The chemical problem at this site on the Vibrio DUF7659 family protein is that greasy phenylalanine and leucine side chains lie among charged and polar groups, many of them acidic. A binder has to cover the nonpolar surface without burying those groups away from water or a partner.

The target sequence: MKSFQSYTQDKLRTVFKDMGAFFAFSNRQFNEARQEGVEYVALDAGLVVPKGNEQETLARLEQINKEAVSAFLKDHDKESIILDSLRNYECFYTGDISDCVDEMKGFNITEQEVMEVFFLRGTQLNDI

The starting design, a 76-residue minibinder: SSLKDKFSEEDLKVLKEAASDFAEAVEDSTDEEEVEKVGKKVLRRVEKGVSASQLFKAKQILYPLIDQAKEHIRNS

Computed backbone of the complex, before any changes:
């Protein structure tokens, strides 16, 4: 299964280049990266953009996430996505699916769909 | 607008701390493998500390930050 990140990497580079966005955590880093004559605003977490690009940068990041979710769901079946999440959160070990259910909301996968995969695959593991 | 419009207050705090700690840890590094290793540690921290529904949006901030640090080394 391809990683979710592989659906976003190139688009993120393009957005940062197009918007003139970069990270800086000191005056030295900012002064090394900035363009002369351009005013900047901080967006938190060290992220800096030219003034006026704030809304478009954030909107393009949101759209990249939406498109990646759609492509990911097109390329992978729901059972595989759910099972990978159940394993990542160690749900078969703990018996607690709440983190997997929360993550699956981002893919419009319901709690019932998660429960069905958890029960089916948990039963198979225990029966063998 | 800012990232506070996209994340809960608690999730944004985790993201900001992870980004700041990453930047401090790699500030003087000349080794891309070290940057990658530190990057994996802070990505793991975000995986554990940010609500799972917001995880991929948080990673969309951290991955470009890590890339920028690697590119800085390549161009040094």
């Amino acid at each position: 299964m391809k990683s979710f990140q592989s659906y976003t990497q190139d688009k993120l580079r393009t957005v940062f280049k197009d918007m003139g966005a970069f990270f800086a955590f000191s005056n030295r880093q900012f002064n090394e990266a900035r363009q002369e004559g351009v005013e900047y605003v901080a967006l938190d977490a060290g992220l800096v953009v030219p003034k006026g690009n704030e809304q478009e940068t954030l909107a393009r990041l949101e759209q990249i996430n939406k498109e990646a979710v759609s492509a990911f769901l097109k390329d992978h079946d729901k059972e595989s996505i759910i099972l990978d999440s159940l394993r990542n959160y160690e749900c078969f070990y703990t018996g607690d699916i709440s983190d997997c259910v929360d993550e699956m909301k981002g893919f419009n996968i319901t709690e019932q769909e998660v429960m069905e995969v958890f029960f089916l695959r948990g039963t198979q593991l225990n029966d063998i | 607008s800012s990232l506070k419009d996209k994340f809960s207050e608690e999730d944004l705090k985790v993201l900001k701390e992870a980004a700041s700690d990453f930047a401090e840890a790699v500030e003087d590094s000349t080794d891309e493998e070290e940057v990658e290793k530190v990057g994996k540690k802070v990505l793991r921290r975000v995986e554990k500390g940010v609500s799972a529904s917001q995880l991929f949006k948080a990673k969309q901030i951290l991955y470009p930050l890590i890339d920028q640090a690697k590119e800085h080394i390549r161009n040094s």

All structures and binding changes here are computed predictions, and none has been measured.

## Candidate 1: S53A

Assuming the binder acquires S53A, the complex is predicted to be far less stable. Ser53, in the loop before helix 3, makes a backbone hydrogen bond to target Asp102. Alanine still touches Asp102 but loses that bond, and the distant backbone pairing of binder Leu3 with target Leu43 goes too. Serine may help set the loop's shape, and it stays.

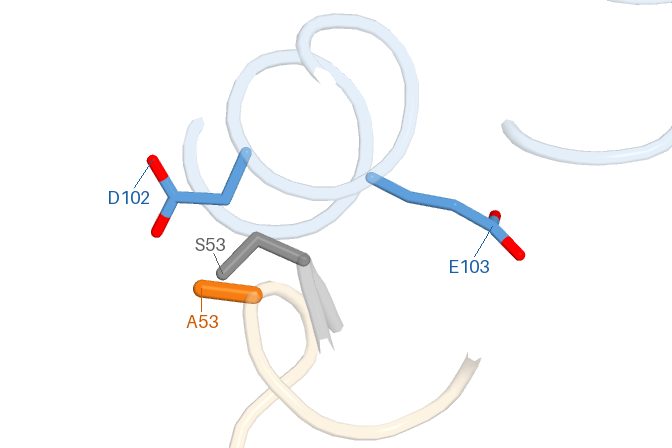
S53A beside target Asp102 and Glu103, with the old side chain gray, the new one orange and target residues blue. Dashes in these pictures mark polar contacts in a single prediction; a bond that most other predictions lack is treated as absent in the text.

## Candidate 2: A52P

Binding is evaluated for A52P, which is predicted to help. This loop residue gives up a backbone hydrogen bond to target Asp102, but keeps touching Asp102 and Glu103 and now reaches Tyr89 and Asp99. The ring's broader contact, or its stiffness, plausibly pays for the lost bond. This becomes the best design so far.

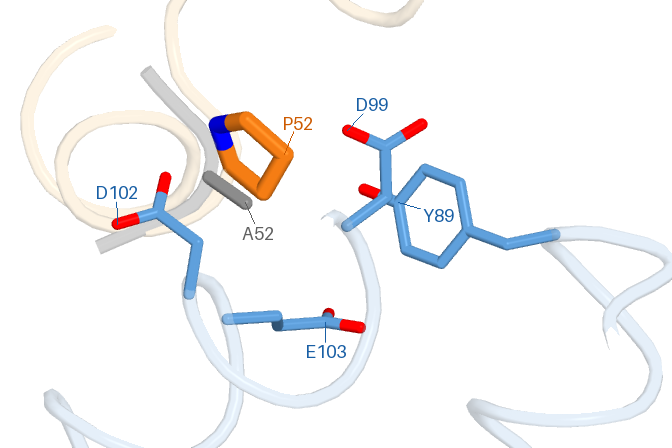
A52P with target Tyr89, Asp99, Asp102 and Glu103.

## Candidate 3: Y63W

When Y63W is applied, modelled binding weakens sharply. Tyr63 on binder helix 3 rests against target Gln5, whereas the tryptophan version cannot be placed reliably on the target. The larger ring may not fit, though there are no trustworthy contacts to confirm that. Tyrosine is kept.

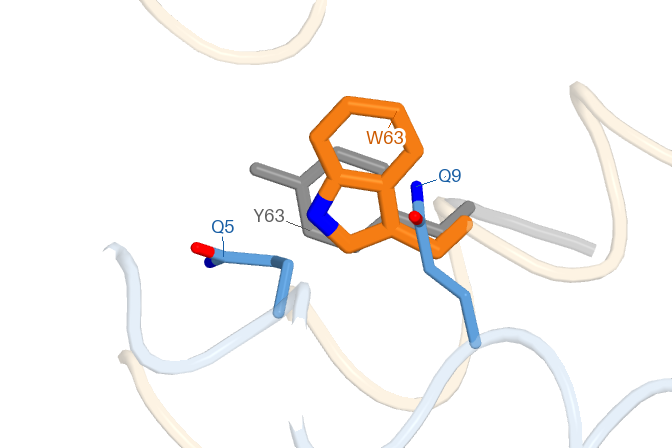
Y63W near target Gln5 and Gln9.

## Candidate 4: P52S

Now, when it comes to P52S, predicted binding gets worse. Serine touches target Lys105 in place of proline's partners Tyr89, Asp99, Asp102 and Glu103, and neighboring binder Ser53 loses its hold on Asp102. A new salt bridge from binder Lys48 to target Asp99 is among gains that apparently cannot compensate, so proline stays.

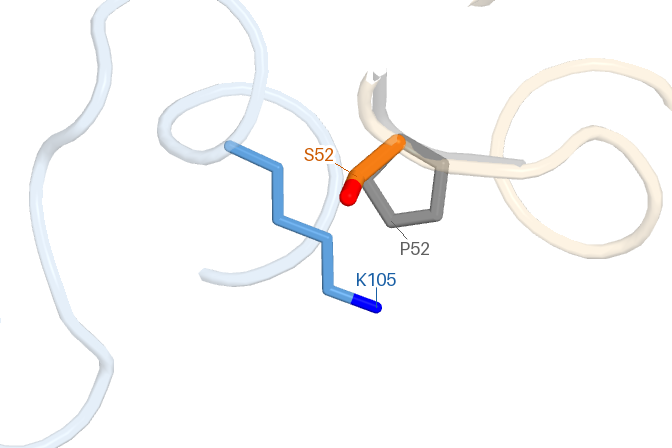
P52S near target Lys105, with the old binder laid onto the new pose.

## Candidate 5: S2G/F56N/Q60V

With S2G/F56N/Q60V in the binder, the complex is expected to be more stable. Position 2, near the N terminus, only grazes target Leu43 and Leu58 either way. On helix 3, Asn56 keeps phenylalanine's contacts with target Phe4 and Phe107 but leaves Glu103. Gln60 touches target Leu12 and hydrogen bonds to the Leu61 backbone, while Val60 lies against Leu61 and Asn65.

A compact nonpolar side chain may suit that leucine-rich patch, but no replacement is tested alone to earn the credit. All three join Pro52 in the best design so far.

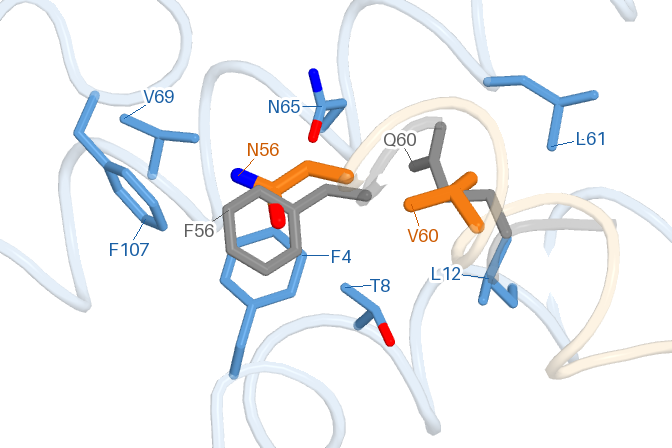
F56N/Q60V among target Phe4, Leu12, Leu61, Asn65 and Phe107.

## Candidate 6: S1R/K16F/P64V

Evaluating S1R/K16F/P64V shows a large loss of predicted binding. Lys16 on helix 1 forms a salt bridge with target Asp44, which phenylalanine cannot do, and the ring meets target Phe25 instead. Arg1 leans on target Leu58, which serine only brushes, and Val64 on helix 3 keeps proline's contacts with target Phe16 and Phe23. The binder shifts and its Leu3 leaves target Leu43 and Asp44. The missing salt bridge is one plausible cause, and the set is dropped.

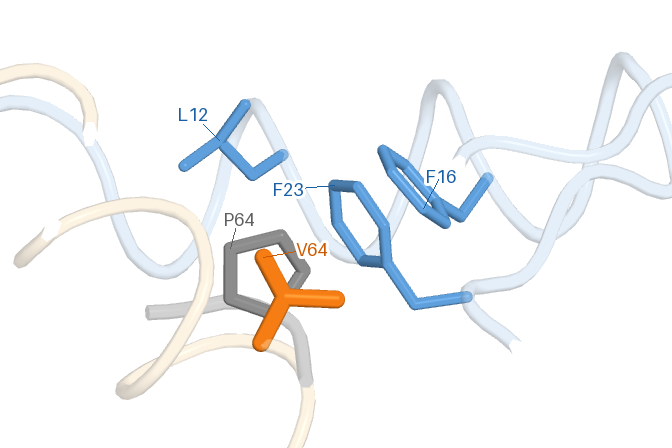
P64V with target Leu12, Phe16 and Phe23.

## Candidate 7: Y63A

Once Y63A is applied, the hold on the target is expected to weaken greatly. In the best design so far, Tyr63 lies across target Phe4, Gln5 and Leu12, while alanine makes no lasting contact. A methyl group is probably too short to cover this surface. The pairing of binder Leu3 with target Leu43 also disappears, and the replacement is not kept.

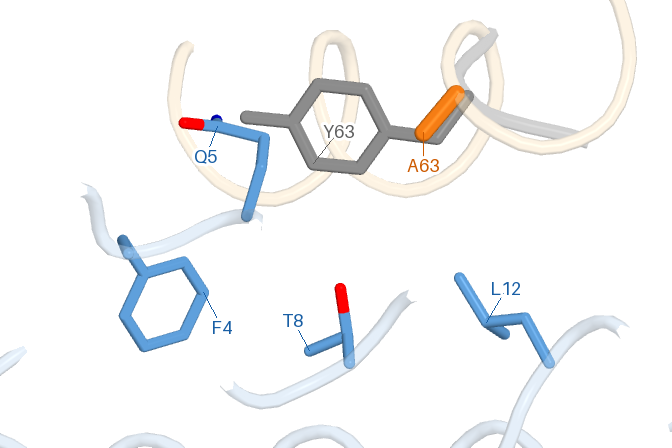
Y63A facing target Phe4, Gln5, Thr8 and Leu12.

## Candidate 8: E47L/Y63L/L65A

As for E47L/Y63L/L65A, computed binding gets far worse, and no dependable bound arrangement emerges. Beforehand, Glu47 on helix 2 just brushes target Tyr89, Tyr63 covers its patch, and Leu65 on helix 3 meets target Phe23 and Phe25. Shrinking two packing residues together may remove too much nonpolar contact, though their shares cannot be separated. None is carried forward.

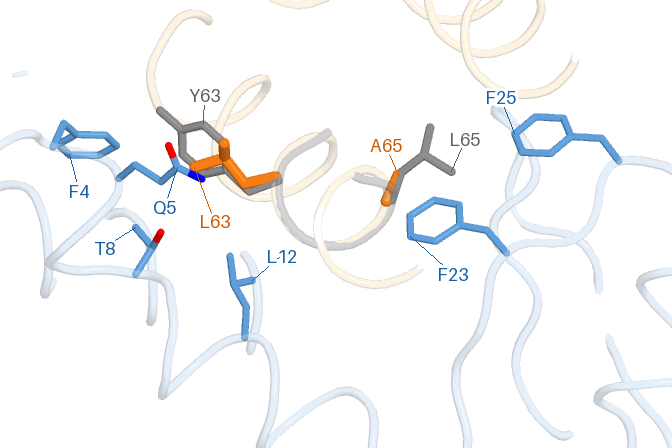
Y63L/L65A laid onto the earlier design's pose, near target Phe4, Gln5, Leu12, Phe23 and Phe25.

## Candidate 9: Y63N/P64L/Q68I

If the binder takes on Y63N/P64L/Q68I, the modelled complex becomes much less stable. Asn63 keeps target Gln5 and adds a backbone hydrogen bond to Gln9, but loses Phe4 and Leu12. Leu64 keeps target Phe16 and trades Phe23 for Leu12. Further along helix 3, Gln68 hydrogen bonds to the backbone of target Phe23, whereas isoleucine lacks the amide and finds no stable partner. The binder shifts, perhaps because several anchors change at once, and the set is discarded.

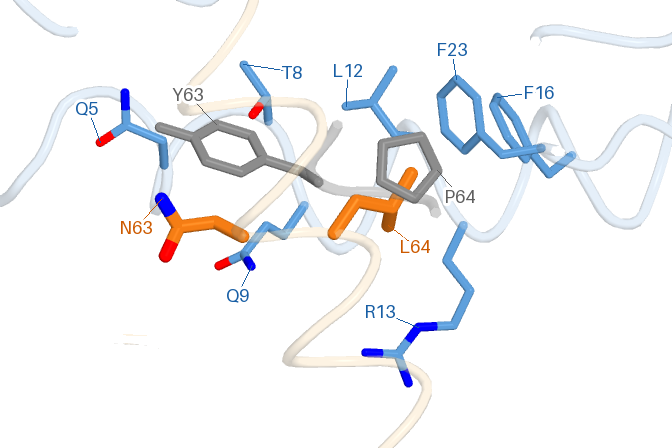
Y63N/P64L with target Gln5, Gln9, Leu12, Phe16 and Phe23.

## Candidate 10: L12Q

Binding is assessed for L12Q, which is predicted to hurt. The binder's own Leu12, on helix 1, sits against target Asp44, and glutamine hardly reaches it. A polar residue might look natural beside an aspartate, but no hydrogen bond appears, and binder Leu3 loses its backbone pairing with target Leu43. Leucine may brace this corner, and it stays.

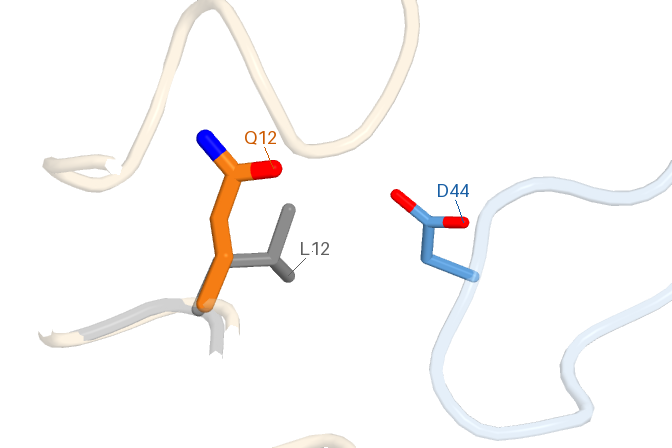
L12Q beside target Asp44, with the old binder laid onto the new pose.

## Candidate 11: L15Y/S20G/S51E

When L15Y/S20G/S51E is applied, predicted binding falls steeply. On helix 1, Tyr15 makes fuller contact with target Ala45 than leucine does, but binder Ala19 loses Ala45 and binder Leu12 loses target Asp44. Position 20 still only skims target Phe25, and loop position 51 has no regular partner before or after. Tyrosine may crowd its neighbors, or glycine may loosen the helix. The set is not kept.

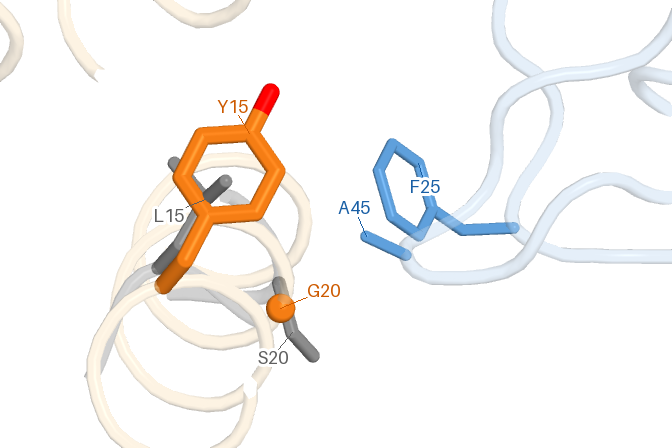
L15Y/S20G near target Phe25 and Ala45.

## Candidate 12: S20G/Y63F/Q68N

Turning to S20G/Y63F/Q68N, binding is predicted to get far worse, with no reliable placement of the binder. Phenylalanine removes the hydroxyl from the ring that covers target Phe4, Gln5 and Leu12. Asparagine shortens the side chain that reaches the target Phe23 backbone, and glycine replaces a serine that skims target Phe25. Any of these could matter, so the hydroxyl is not proven essential. The best design so far is unchanged.

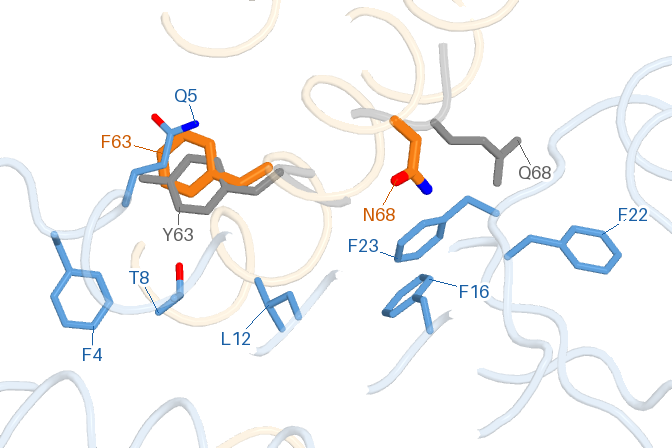
Y63F/Q68N with target Phe4, Gln5, Leu12, Phe22 and Phe23.

## Candidate 13: P52A

Assuming the binder acquires P52A, the complex is predicted to be more stable. In the current design, Pro52 no longer has a steady partner. Alanine touches target Lys105, as does binder Leu55, and binder Glu47 and Val50 gain backbone hydrogen bonds to that lysine.

This reverses candidate 2, but S2G/F56N/Q60V has arrived in between and probably changes how the loop meets the target. The alanine version becomes the best design so far.

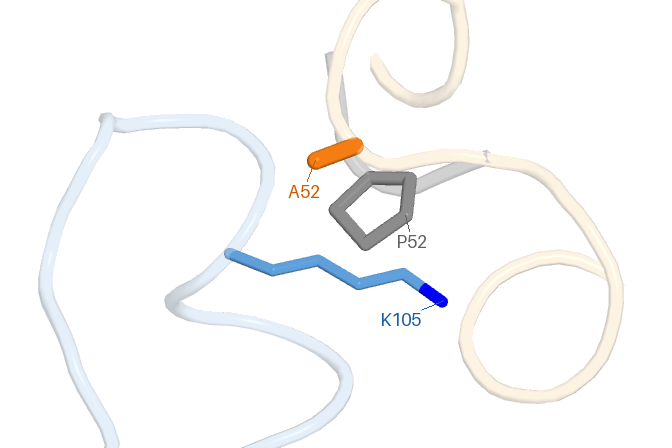
P52A beside target Lys105, with the old binder laid onto the new pose.

## Candidate 14: Y63L

Binding is evaluated for Y63L alone, which hurts badly in the prediction. Leucine retains target Gln5 and Leu12 but loses Phe4, and far away binder Glu47 lets go of target Asp102, Glu103 and Lys105. Being nonpolar seems insufficient here, and tyrosine's reach or flat shape may matter. Tyrosine remains.

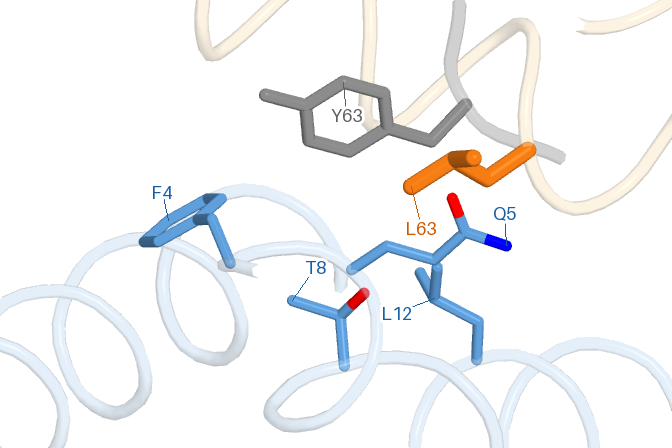
Y63L facing target Phe4, Gln5, Thr8 and Leu12.

## Candidate 15: A19G/Y63E/D67H

With A19G/Y63E/D67H applied, binding is expected to weaken greatly. Ala19 on helix 1 fits against target Phe25 and Ala45, while glycine merely grazes Phe25. Glu63 keeps target Gln5 but loses Phe4 and Leu12, poor company for a charge. On helix 3, His67 touches and hydrogen bonds to target Arg13 in place of aspartate's salt bridge. Each change could contribute, and none is kept.

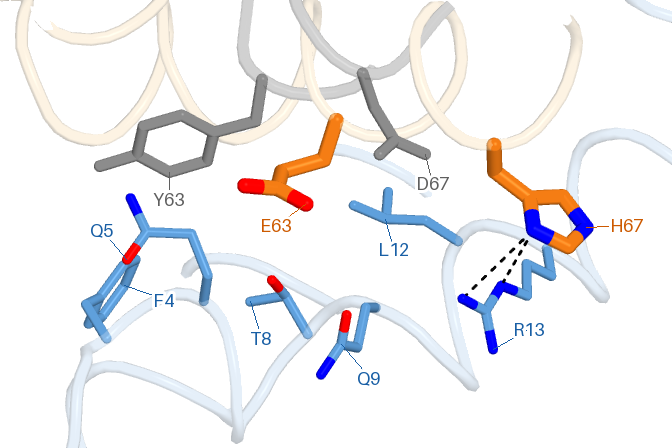
Y63E/D67H with target Phe4, Gln5, Leu12 and Arg13.

## Candidate 16: A52L

Now, when it comes to A52L, modelled binding gets far worse. Leucine loses alanine's contact with target Lys105 and finds no steady substitute. The backbone hydrogen bonds from binder Glu47 and Val50 to Lys105 vanish, as does the salt bridge from binder Arg44 to target Asp99. The bulkier side chain probably keeps the loop from settling, so alanine stays.

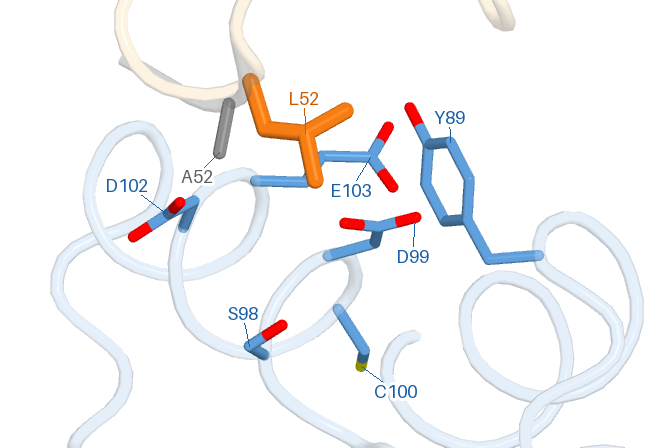
A52L near target Tyr89, Asp99, Asp102 and Glu103, with the old binder laid onto the new pose.

## What this target wants

The best design overall is candidate 13, which differs from the start only by S2G/F56N/Q60V. It is predicted to bind far better than the start, with a confidently modelled interface.

Its sequence: SGLKDKFSEEDLKVLKEAASDFAEAVEDSTDEEEVEKVGKKVLRRVEKGVSASQLNKAKVILYPLIDQAKEHIRNS

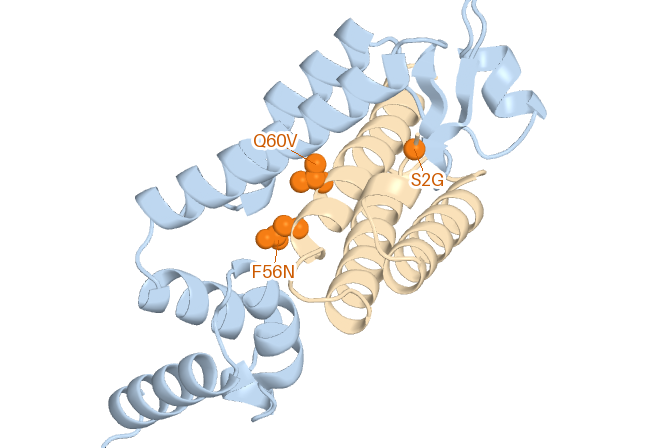
The whole final complex, with the target pale blue, the binder pale orange and side chains that differ from the start as orange spheres.

The predictions favor a binder whose helix 3 covers the target's nonpolar surface. The clearest preference is tyrosine at 63, against target Phe4, Gln5 and Leu12, where tryptophan, alanine and leucine each cost heavily alone. Binder Ile61, Pro64 and Leu65 together cover target Phe16, Phe23 and Phe25, while Asp67 pairs with target Arg13 and Gln68 bonds to the Phe23 backbone, though none of these is tested singly. Asn56 and Val60 are favored as a set with Gly2.

Around target Leu43, Asp44 and Ala45, the favored design keeps the backbone pairing of binder Leu3, leucine at 12, a positive charge at 16 and a small alanine at 19. In the loop before helix 3, the predictions favor serine over alanine at 53 and, in the final setting, alanine at 52, with the nearby backbone bonding to target Lys105. They argue against leucine at 52, glutamine at 12, and either enlarging or trimming the ring at 63.